Designing an antibody Fv against ribonuclease VapC

The starting design is an antibody Fv whose heavy chain (HC) and light chain (LC) sit against helices and connecting loops of ribonuclease VapC from Pseudomonadota. All structures and binding effects described here are computed, and none has been measured.

Target sequence: MVKPLFDTNVLVDYLNAVPEARTELQRYTEKAISIITWMEVMVGVNQDLEAATRSFLSGFDLIGVDERIAERAVSLRRNHRIKLPDAIIRATAQVHAMLLVTRNIRDFPAGDPGIRAPYKL

Starting design: VH: QVQLVQSGAEVKKPGASVKVSCKASGYTFTDHFMNWVRQATGQGLEWMGWINPKSGSTGYAQKFQGRVTMTRNTSISTAYMELSSLRSEDTAVYYCARMELIDFVKYFDYWGQGTTVTVSS VL: QSVLTQPPSVSAAPGQKVTISCSGSSSKVGRRATSWYQQLPGTAPKLLIYDNSERASGIPDRFSGSKSGTSATLGITGLQTGDEADYYCGTTGGYREIITVFGGGTKLTVL

A model of the two together, with the target as the first chain:
Amino acid sequence: MVKPLFDTNVLVDYLNAVPEARTELQRYTEKAISIITWMEVMVGVNQDLEAATRSFLSGFDLIGVDERIAERAVSLRRNHRIKLPDAIIRATAQVHAMLLVTRNIRDFPAGDPGIRAPYKL
Amino acid sequence: QVQLVQSGAEVKKPGASVKVSCKASGYTFTDHFMNWVRQATGQGLEWMGWINPKSGSTGYAQKFQGRVTMTRNTSISTAYMELSSLRSEDTAVYYCARMELIDFVKYFDYWGQGTTVTVSS
Amino acid sequence: QSVLTQPPSVSAAPGQKVTISCSGSSSKVGRRATSWYQQLPGTAPKLLIYDNSERASGIPDRFSGSKSGTSATLGITGLQTGDEADYYCGTTGGYREIITVFGGGTKLTVL
């Protein structure tokens, strides 16, 4: 079973009580996020929800940016017109052979076996 | 067992202020946000804002920003809502409502009995 | 800015079934978990349903909730004259700003 790396938009949907995001997260017992996703969630969360949000995030394997991920992100940025944070998240999934789970498929080819788009809003 | 008991009816003139109290019992007061909702005669429910009793932080509906102040006294488990510069259209029943939060799902599980505020010249 | 739209009134005979819709104007509020509140004449609102379909404690199973996309539905079966009330849907959401939106309310008449 391929381990999922969740993109920021799915986690934000969960924090907004969107049931499709909750269902998607419940499909997996082991799951990961990029340090970029952790940062993007924490920057945006209300101070009075911070402790609950940290507890939620602690349920994910947290993956930092090493040299392999950095090089892959640079390549993705150059070859596609995507923002660097998205390139790092995508690179993290590729370097670690994980399934990227995201709602945003604009920057990805349809049918890419490394990408799962579980629902649309 | 959870109970929210509000202060009695108020009659005010335009331009005055009103302060409504909501005394909580049967639970740990600081563990739940308190919300305020009003309802004019024959009208729907209108959300005014919340207070986190633990921190004292607040979030107000845009319509009431600048006129509403929500406070609390944790030693007596009581929340307060003060509305200033009263107008005749502020005539309504004012409710406090406890917010429950489970897995980022939020809803109002207990309500006070309501406080009628009448603004007349 | 965000709106939850409910029909202003519905009616049905005792023993029958009625549904009350709640439609969000956008995905921002329409996809969030929905709660339902009953307000009997002259009383405070009371929680019926939370998280789209979960009944609050003490609520009989003839009250049900469901959600599809941005539209939530409250179902009431075996209607009783005591069910005559105003019914409100609501969402409380946002991770940056915690904001509550209520529908306009639906008056249920039991004929």

Numbering runs sequentially along each chain, and antibody residues are marked HC or LC. HC Phe33, Trp50, Asn52, Ser55 and Ser57 surround target Asp48. HC Phe104 rests against target Tyr14, Leu15, Ala52, Thr53 and Phe56, while LC Tyr95 lies against target Val12, Leu15, Gly44 and Val45. Salt bridges join LC Arg31 to target Glu20 and LC Asp51 to target Arg22.

1. Q: HC Ser57, in CDR-H2, hydrogen-bonds to target Asp48. What does HC S57N do?
A: This variant is expected to be a stronger binder and becomes the current lead. Asparagine keeps the bond and also presses against the aspartate, probably because its amide reaches farther. HC Trp50 eases away from that aspartate, and LC Ser27 meets target Leu121.

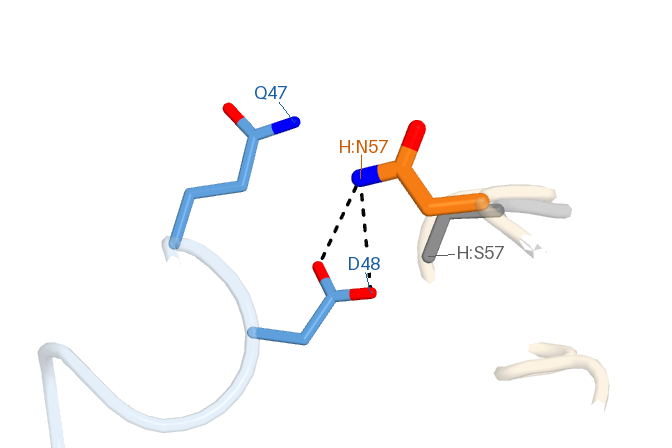
HC S57N is shown near target Gln47 and Asp48, with the old side chain gray, the new one orange and target residues blue. In every panel, a dashed line is a polar contact in that particular model; the discussion ignores those that don't recur across predictions.

2. Q: LC Arg96, in CDR-L3, leans on target Gly44 and bonds through its backbone to target Asn46. What happens with LC R96G?
A: Predicted binding is about the same, so arginine stays. The backbone bond survives, the Gly44 contact goes, and LC Tyr95 reaches target Val41. The arginine side chain seems dispensable.

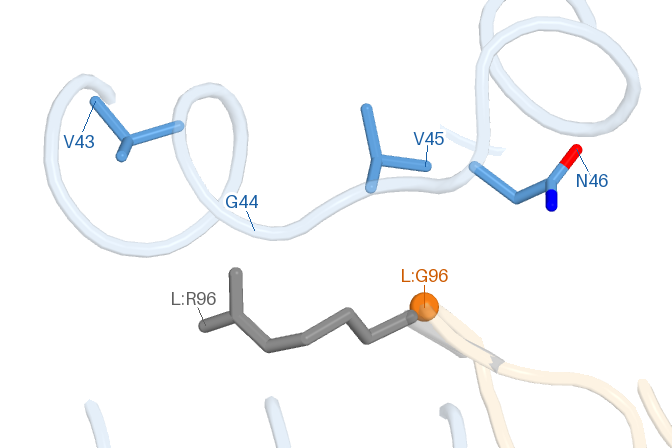
LC R96G is shown beside target Val43, Gly44, Val45 and Asn46.

3. Q: HC Phe33, in CDR-H1, lies against target Asp48, and HC Val105, in CDR-H3, grazes target Ala17 and Arg22. How do HC F33Y and V105T fare together?
A: A weaker binder is expected, and neither is kept. Tyrosine retains the contact, threonine hydrogen-bonds to target Arg22, and LC Arg31 bonds to the backbone of target Lys120. These gains do not explain the decline, though partly burying either new hydroxyl could carry a cost.

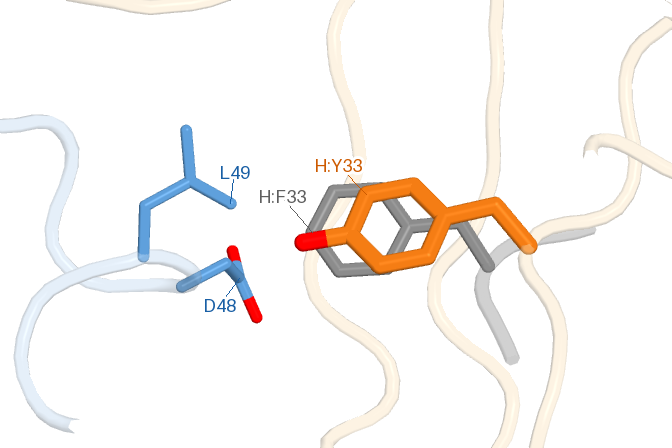
HC F33Y is shown with target Asp48 and Leu49.

4. Q: LC Ser27, in CDR-L1, touches target Leu121. What comes of the longer side chain of LC S27M?
A: The variant is expected to bind comparably, and serine remains. Methionine touches the same leucine and finds no additional partner, perhaps because the end of the target chain offers little to enclose it.

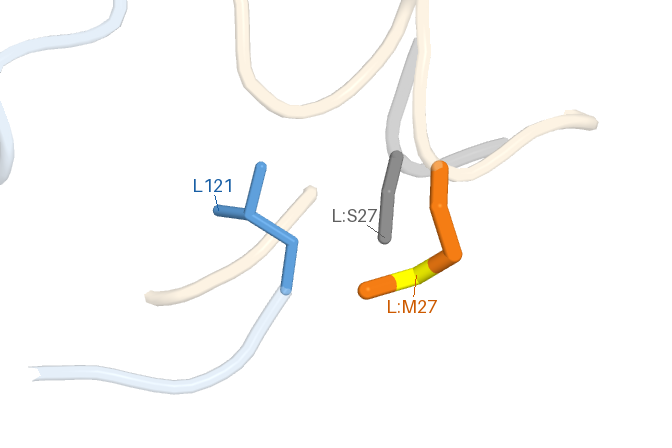
LC S27M is shown next to target Leu121.

5. Q: LC Gly94, in CDR-L3, only brushes target Leu15, Asn16 and Leu49. What is the effect of LC G94N?
A: Expected binding hardly moves, so the current lead stands. The new residue bonds to target Asn16, which LC Tyr95 now also rests against. That bond uses the antibody's backbone, so the added amide may contribute little.

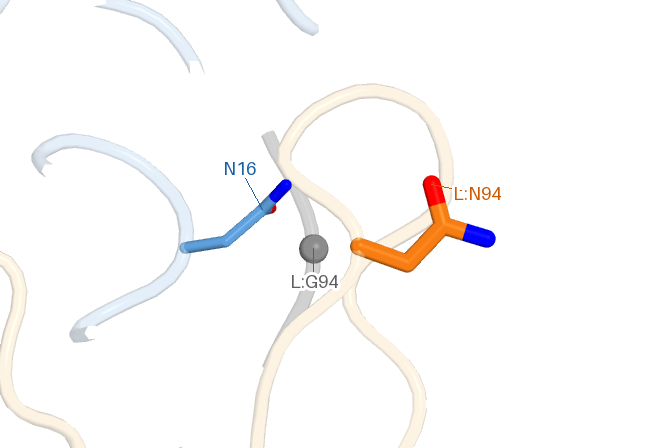
LC G94N is shown with target Asn16.

6. Q: HC Trp50, in CDR-H2, skims target Asn46 and Asp48, and HC Asp103, in CDR-H3, skims target Tyr14. What follows from HC W50S with D103T?
A: The pair is expected to give a weaker binder and is dropped. Serine makes no lasting contact, threonine only grazes target Tyr14 and Arg22, and LC Ser27 leaves target Leu121. The tryptophan may brace neighboring loops, but the two effects cannot be separated.

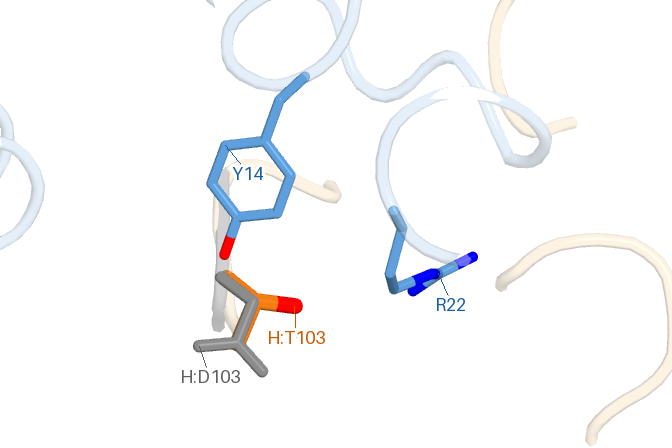
HC D103T is shown near target Tyr14 and Arg22.

7. Q: With HC Phe33 against target Asp48 and HC Asp103 just reaching target Tyr14, what do HC F33N and D103W bring?
A: This variant is expected to be a far weaker binder and is set aside. HC Asn33 bonds to target Asp48, but HC Ser55 and Asn57 lose their bonds to it. Added packing by HC Trp50 and Lys106 apparently cannot compensate. Disruption of the polar cluster is a plausible cause, though either replacement could be responsible.

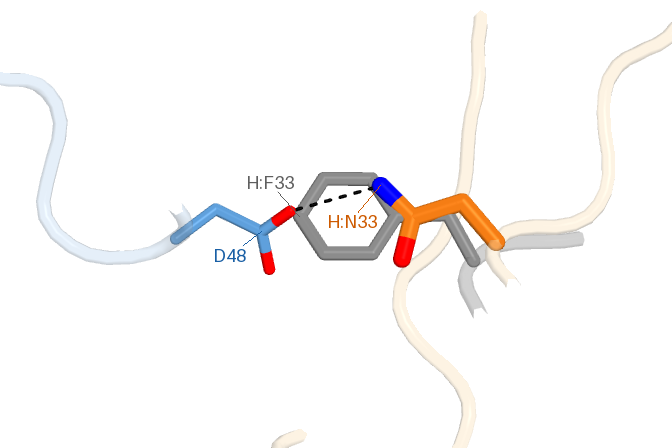
HC F33N is shown beside target Asp48.

8. Q: HC Asn52, in CDR-H2, touches and hydrogen-bonds to target Asp48, while HC Lys106, in CDR-H3, now only brushes target Leu15 and Leu49. What about HC N52W plus K106G?
A: A similar binder is expected, and neither replacement is adopted. Tryptophan touches the aspartate without bonding, and glycine has no steady partner. HC Val105 and LC Arg32 gain contacts around target Ala17, possibly offsetting the lost bond.

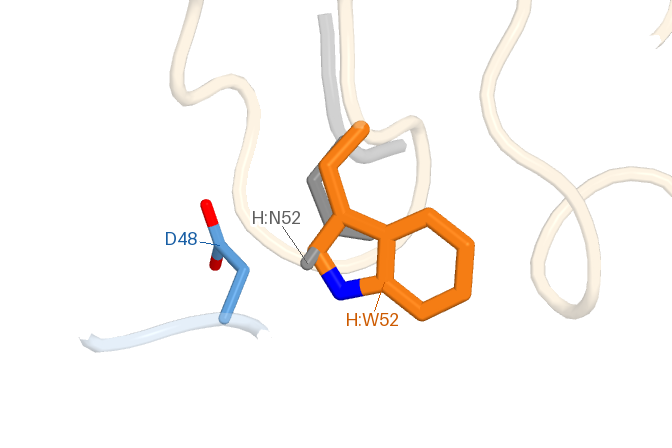
HC N52W is shown with target Asp48.

9. Q: LC Arg96 still meets target Gly44 and bonds to target Asn46. How does LC R96P compare?
A: It is expected to make a stronger binder, which becomes the current lead. Proline itself scarcely touches the target. Its neighbor LC Tyr95 gives up a backbone bond with target Asn46, but bonds to the backbone of target Glu40 and Val41 and settles against the latter. Since glycine here makes little difference, proline's rigidity probably helps position the tyrosine.

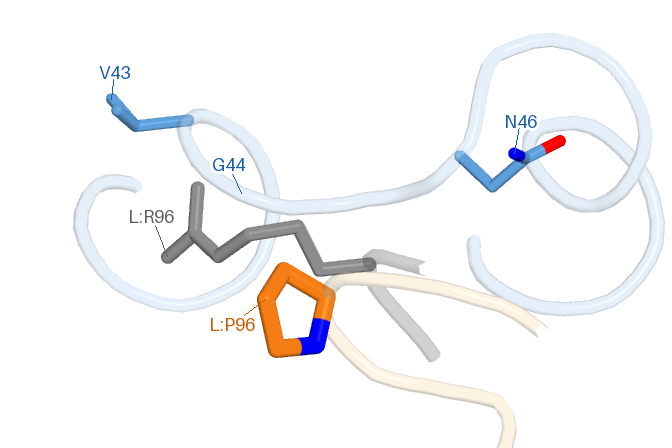
LC R96P is shown near target Val43, Gly44 and Asn46.

10. Q: HC Leu101, in CDR-H3, grazes target Leu49, and LC Val29, in CDR-L1, has no steady target contact. What results from HC L101M with LC V29A?
A: A stronger binder is expected, and both replacements join the current lead. Methionine fits against target Leu49, while alanine stays off the target. LC Ser27 and Arg32 lose packing on target Leu121 and Asn16, respectively. Methionine's flexible, nonpolar reach is a plausible explanation, but its effect is not isolated.

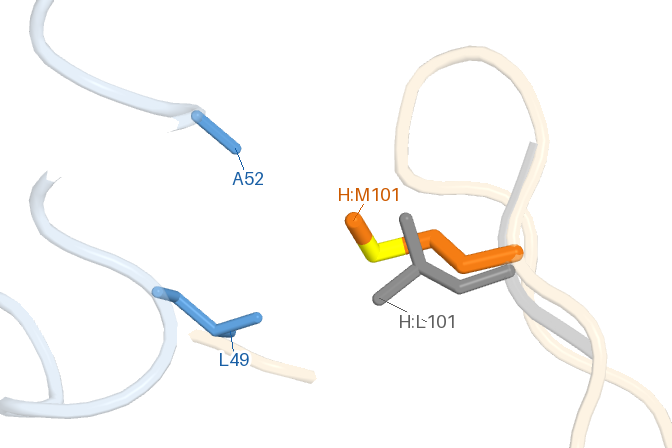
HC L101M is shown with target Leu49 and Ala52.

11. Q: LC Ala33, in CDR-L1, shares a backbone hydrogen bond with target Ala17. What does LC A33S change?
A: Predicted binding stays roughly level, and alanine is retained. Serine keeps that bond and adds one from its hydroxyl to the same residue's backbone, which may merely repay the cost of shedding water.

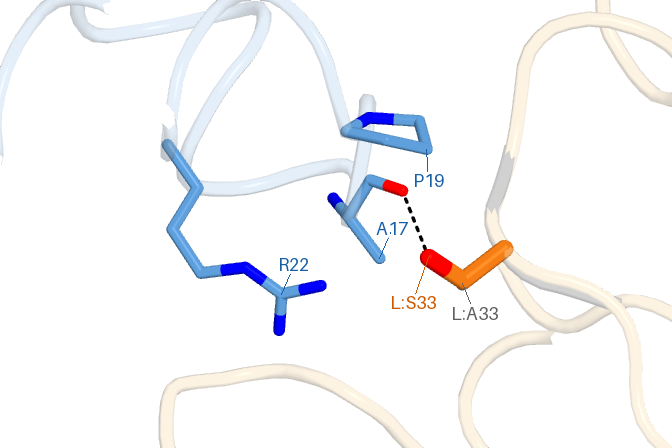
LC A33S is shown beside target Ala17, Pro19 and Arg22.

12. Q: LC Gly94 now bonds through its backbone to target Asn16. How does LC G94F fare?
A: The variant is expected to be a weaker binder, so glycine stays. The bond persists and the ring contacts target Leu15, Val45 and Leu49, but HC Met101 loses target Leu49 and LC Tyr95 loses target Leu15. With asparagine tolerated earlier, the likely trouble is a bulky ring displacing its neighbors.

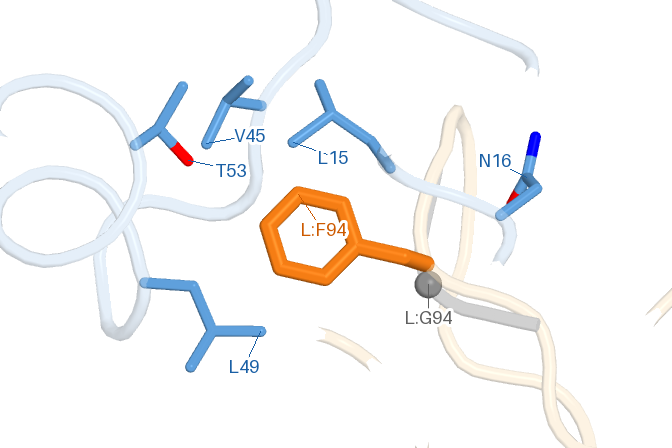
LC G94F is shown among target Leu15, Asn16, Val45, Leu49 and Thr53.

13. Q: HC Ser55, in CDR-H2, hydrogen-bonds to target Asp48. What does the added methyl of HC S55T do?
A: Binding is expected to be much the same, leaving the current lead unchanged. Threonine keeps the bond and adds packing on the aspartate, suggesting that the hydroxyl common to both matters most.

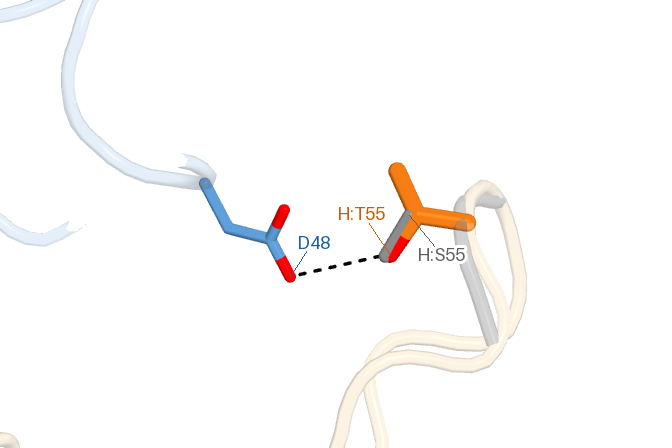
HC S55T is shown next to target Asp48.

14. Q: HC Asp103 brushes target Tyr14, and LC Arg32, in CDR-L1, brushes target Asn16, Ala17 and Pro19. What happens with HC D103S and LC R32K?
A: The result is expected to be a comparable binder and is not carried forward. Serine still barely reaches target Tyr14, while lysine rests on target Asn16. Keeping one residue small and the other positive may explain the tolerance.

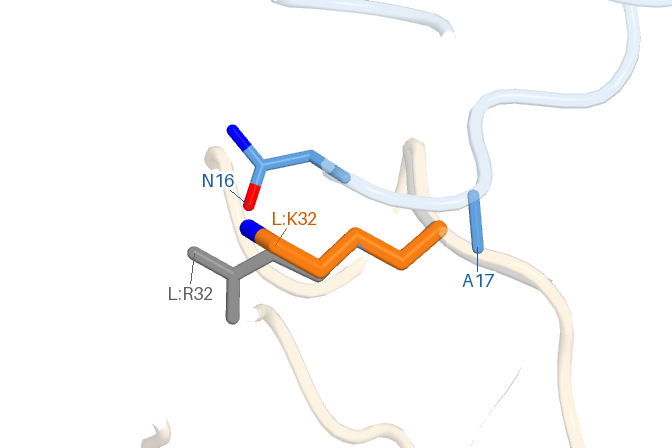
LC R32K is shown with target Asn16 and Ala17.

15. Q: From those same glancing contacts, where do HC D103W and LC R32H take the design?
A: They are expected to yield a weaker binder, and neither is kept. Tryptophan only grazes target Tyr14 and histidine rests on target Asn16, much as in the previous variant, so contacts do not explain the difference.

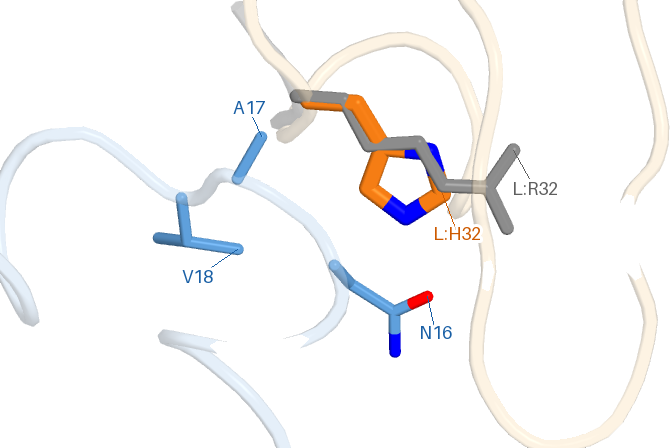
LC R32H is shown near target Asn16, Ala17 and Val18.

The best design overall is variant 10, carrying HC S57N and L101M with LC V29A and R96P. It is expected to be a far stronger binder than the start, and its interface is predicted with confidence.

Final design: VH: QVQLVQSGAEVKKPGASVKVSCKASGYTFTDHFMNWVRQATGQGLEWMGWINPKSGNTGYAQKFQGRVTMTRNTSISTAYMELSSLRSEDTAVYYCARMEMIDFVKYFDYWGQGTTVTVSS VL: QSVLTQPPSVSAAPGQKVTISCSGSSSKAGRRATSWYQQLPGTAPKLLIYDNSERASGIPDRFSGSKSGTSATLGITGLQTGDEADYYCGTTGGYPEIITVFGGGTKLTVL

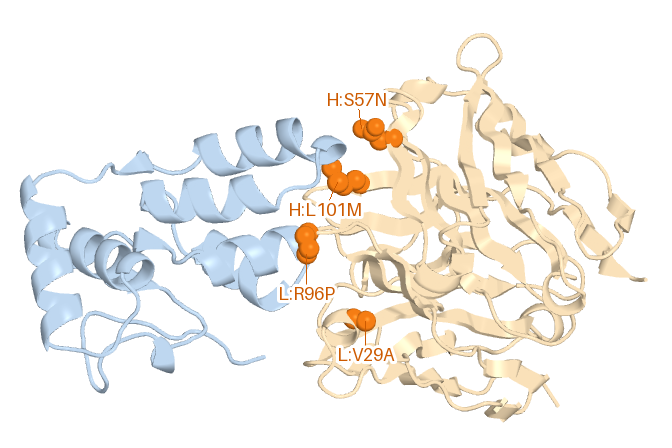
The final complex is shown with the target pale blue, the antibody pale orange and side chains that differ from the start as orange spheres.

Against this target, the predictions favor compact hydrogen-bond donors at HC 52, 55 and 57 around target Asp48, with HC Phe33 alongside. The aromatic HC Phe104 and LC Tyr95, neither varied here, cover the nonpolar surface around target Leu15, with proline preferred at LC 96. Nonpolar HC Met101 and LC Ile98 meet target Leu49, LC Asp51 pairs with target Arg22, and backbone bonds hold target Asn16 and Ala17.

The predictions disfavor a bulky ring at LC 94. Less certainly, because these replacements come only in pairs, they disfavor replacing HC Phe33, shrinking HC Trp50 or placing tryptophan at HC 103. An added contact alone often leaves predicted binding no stronger, especially when it displaces an existing one.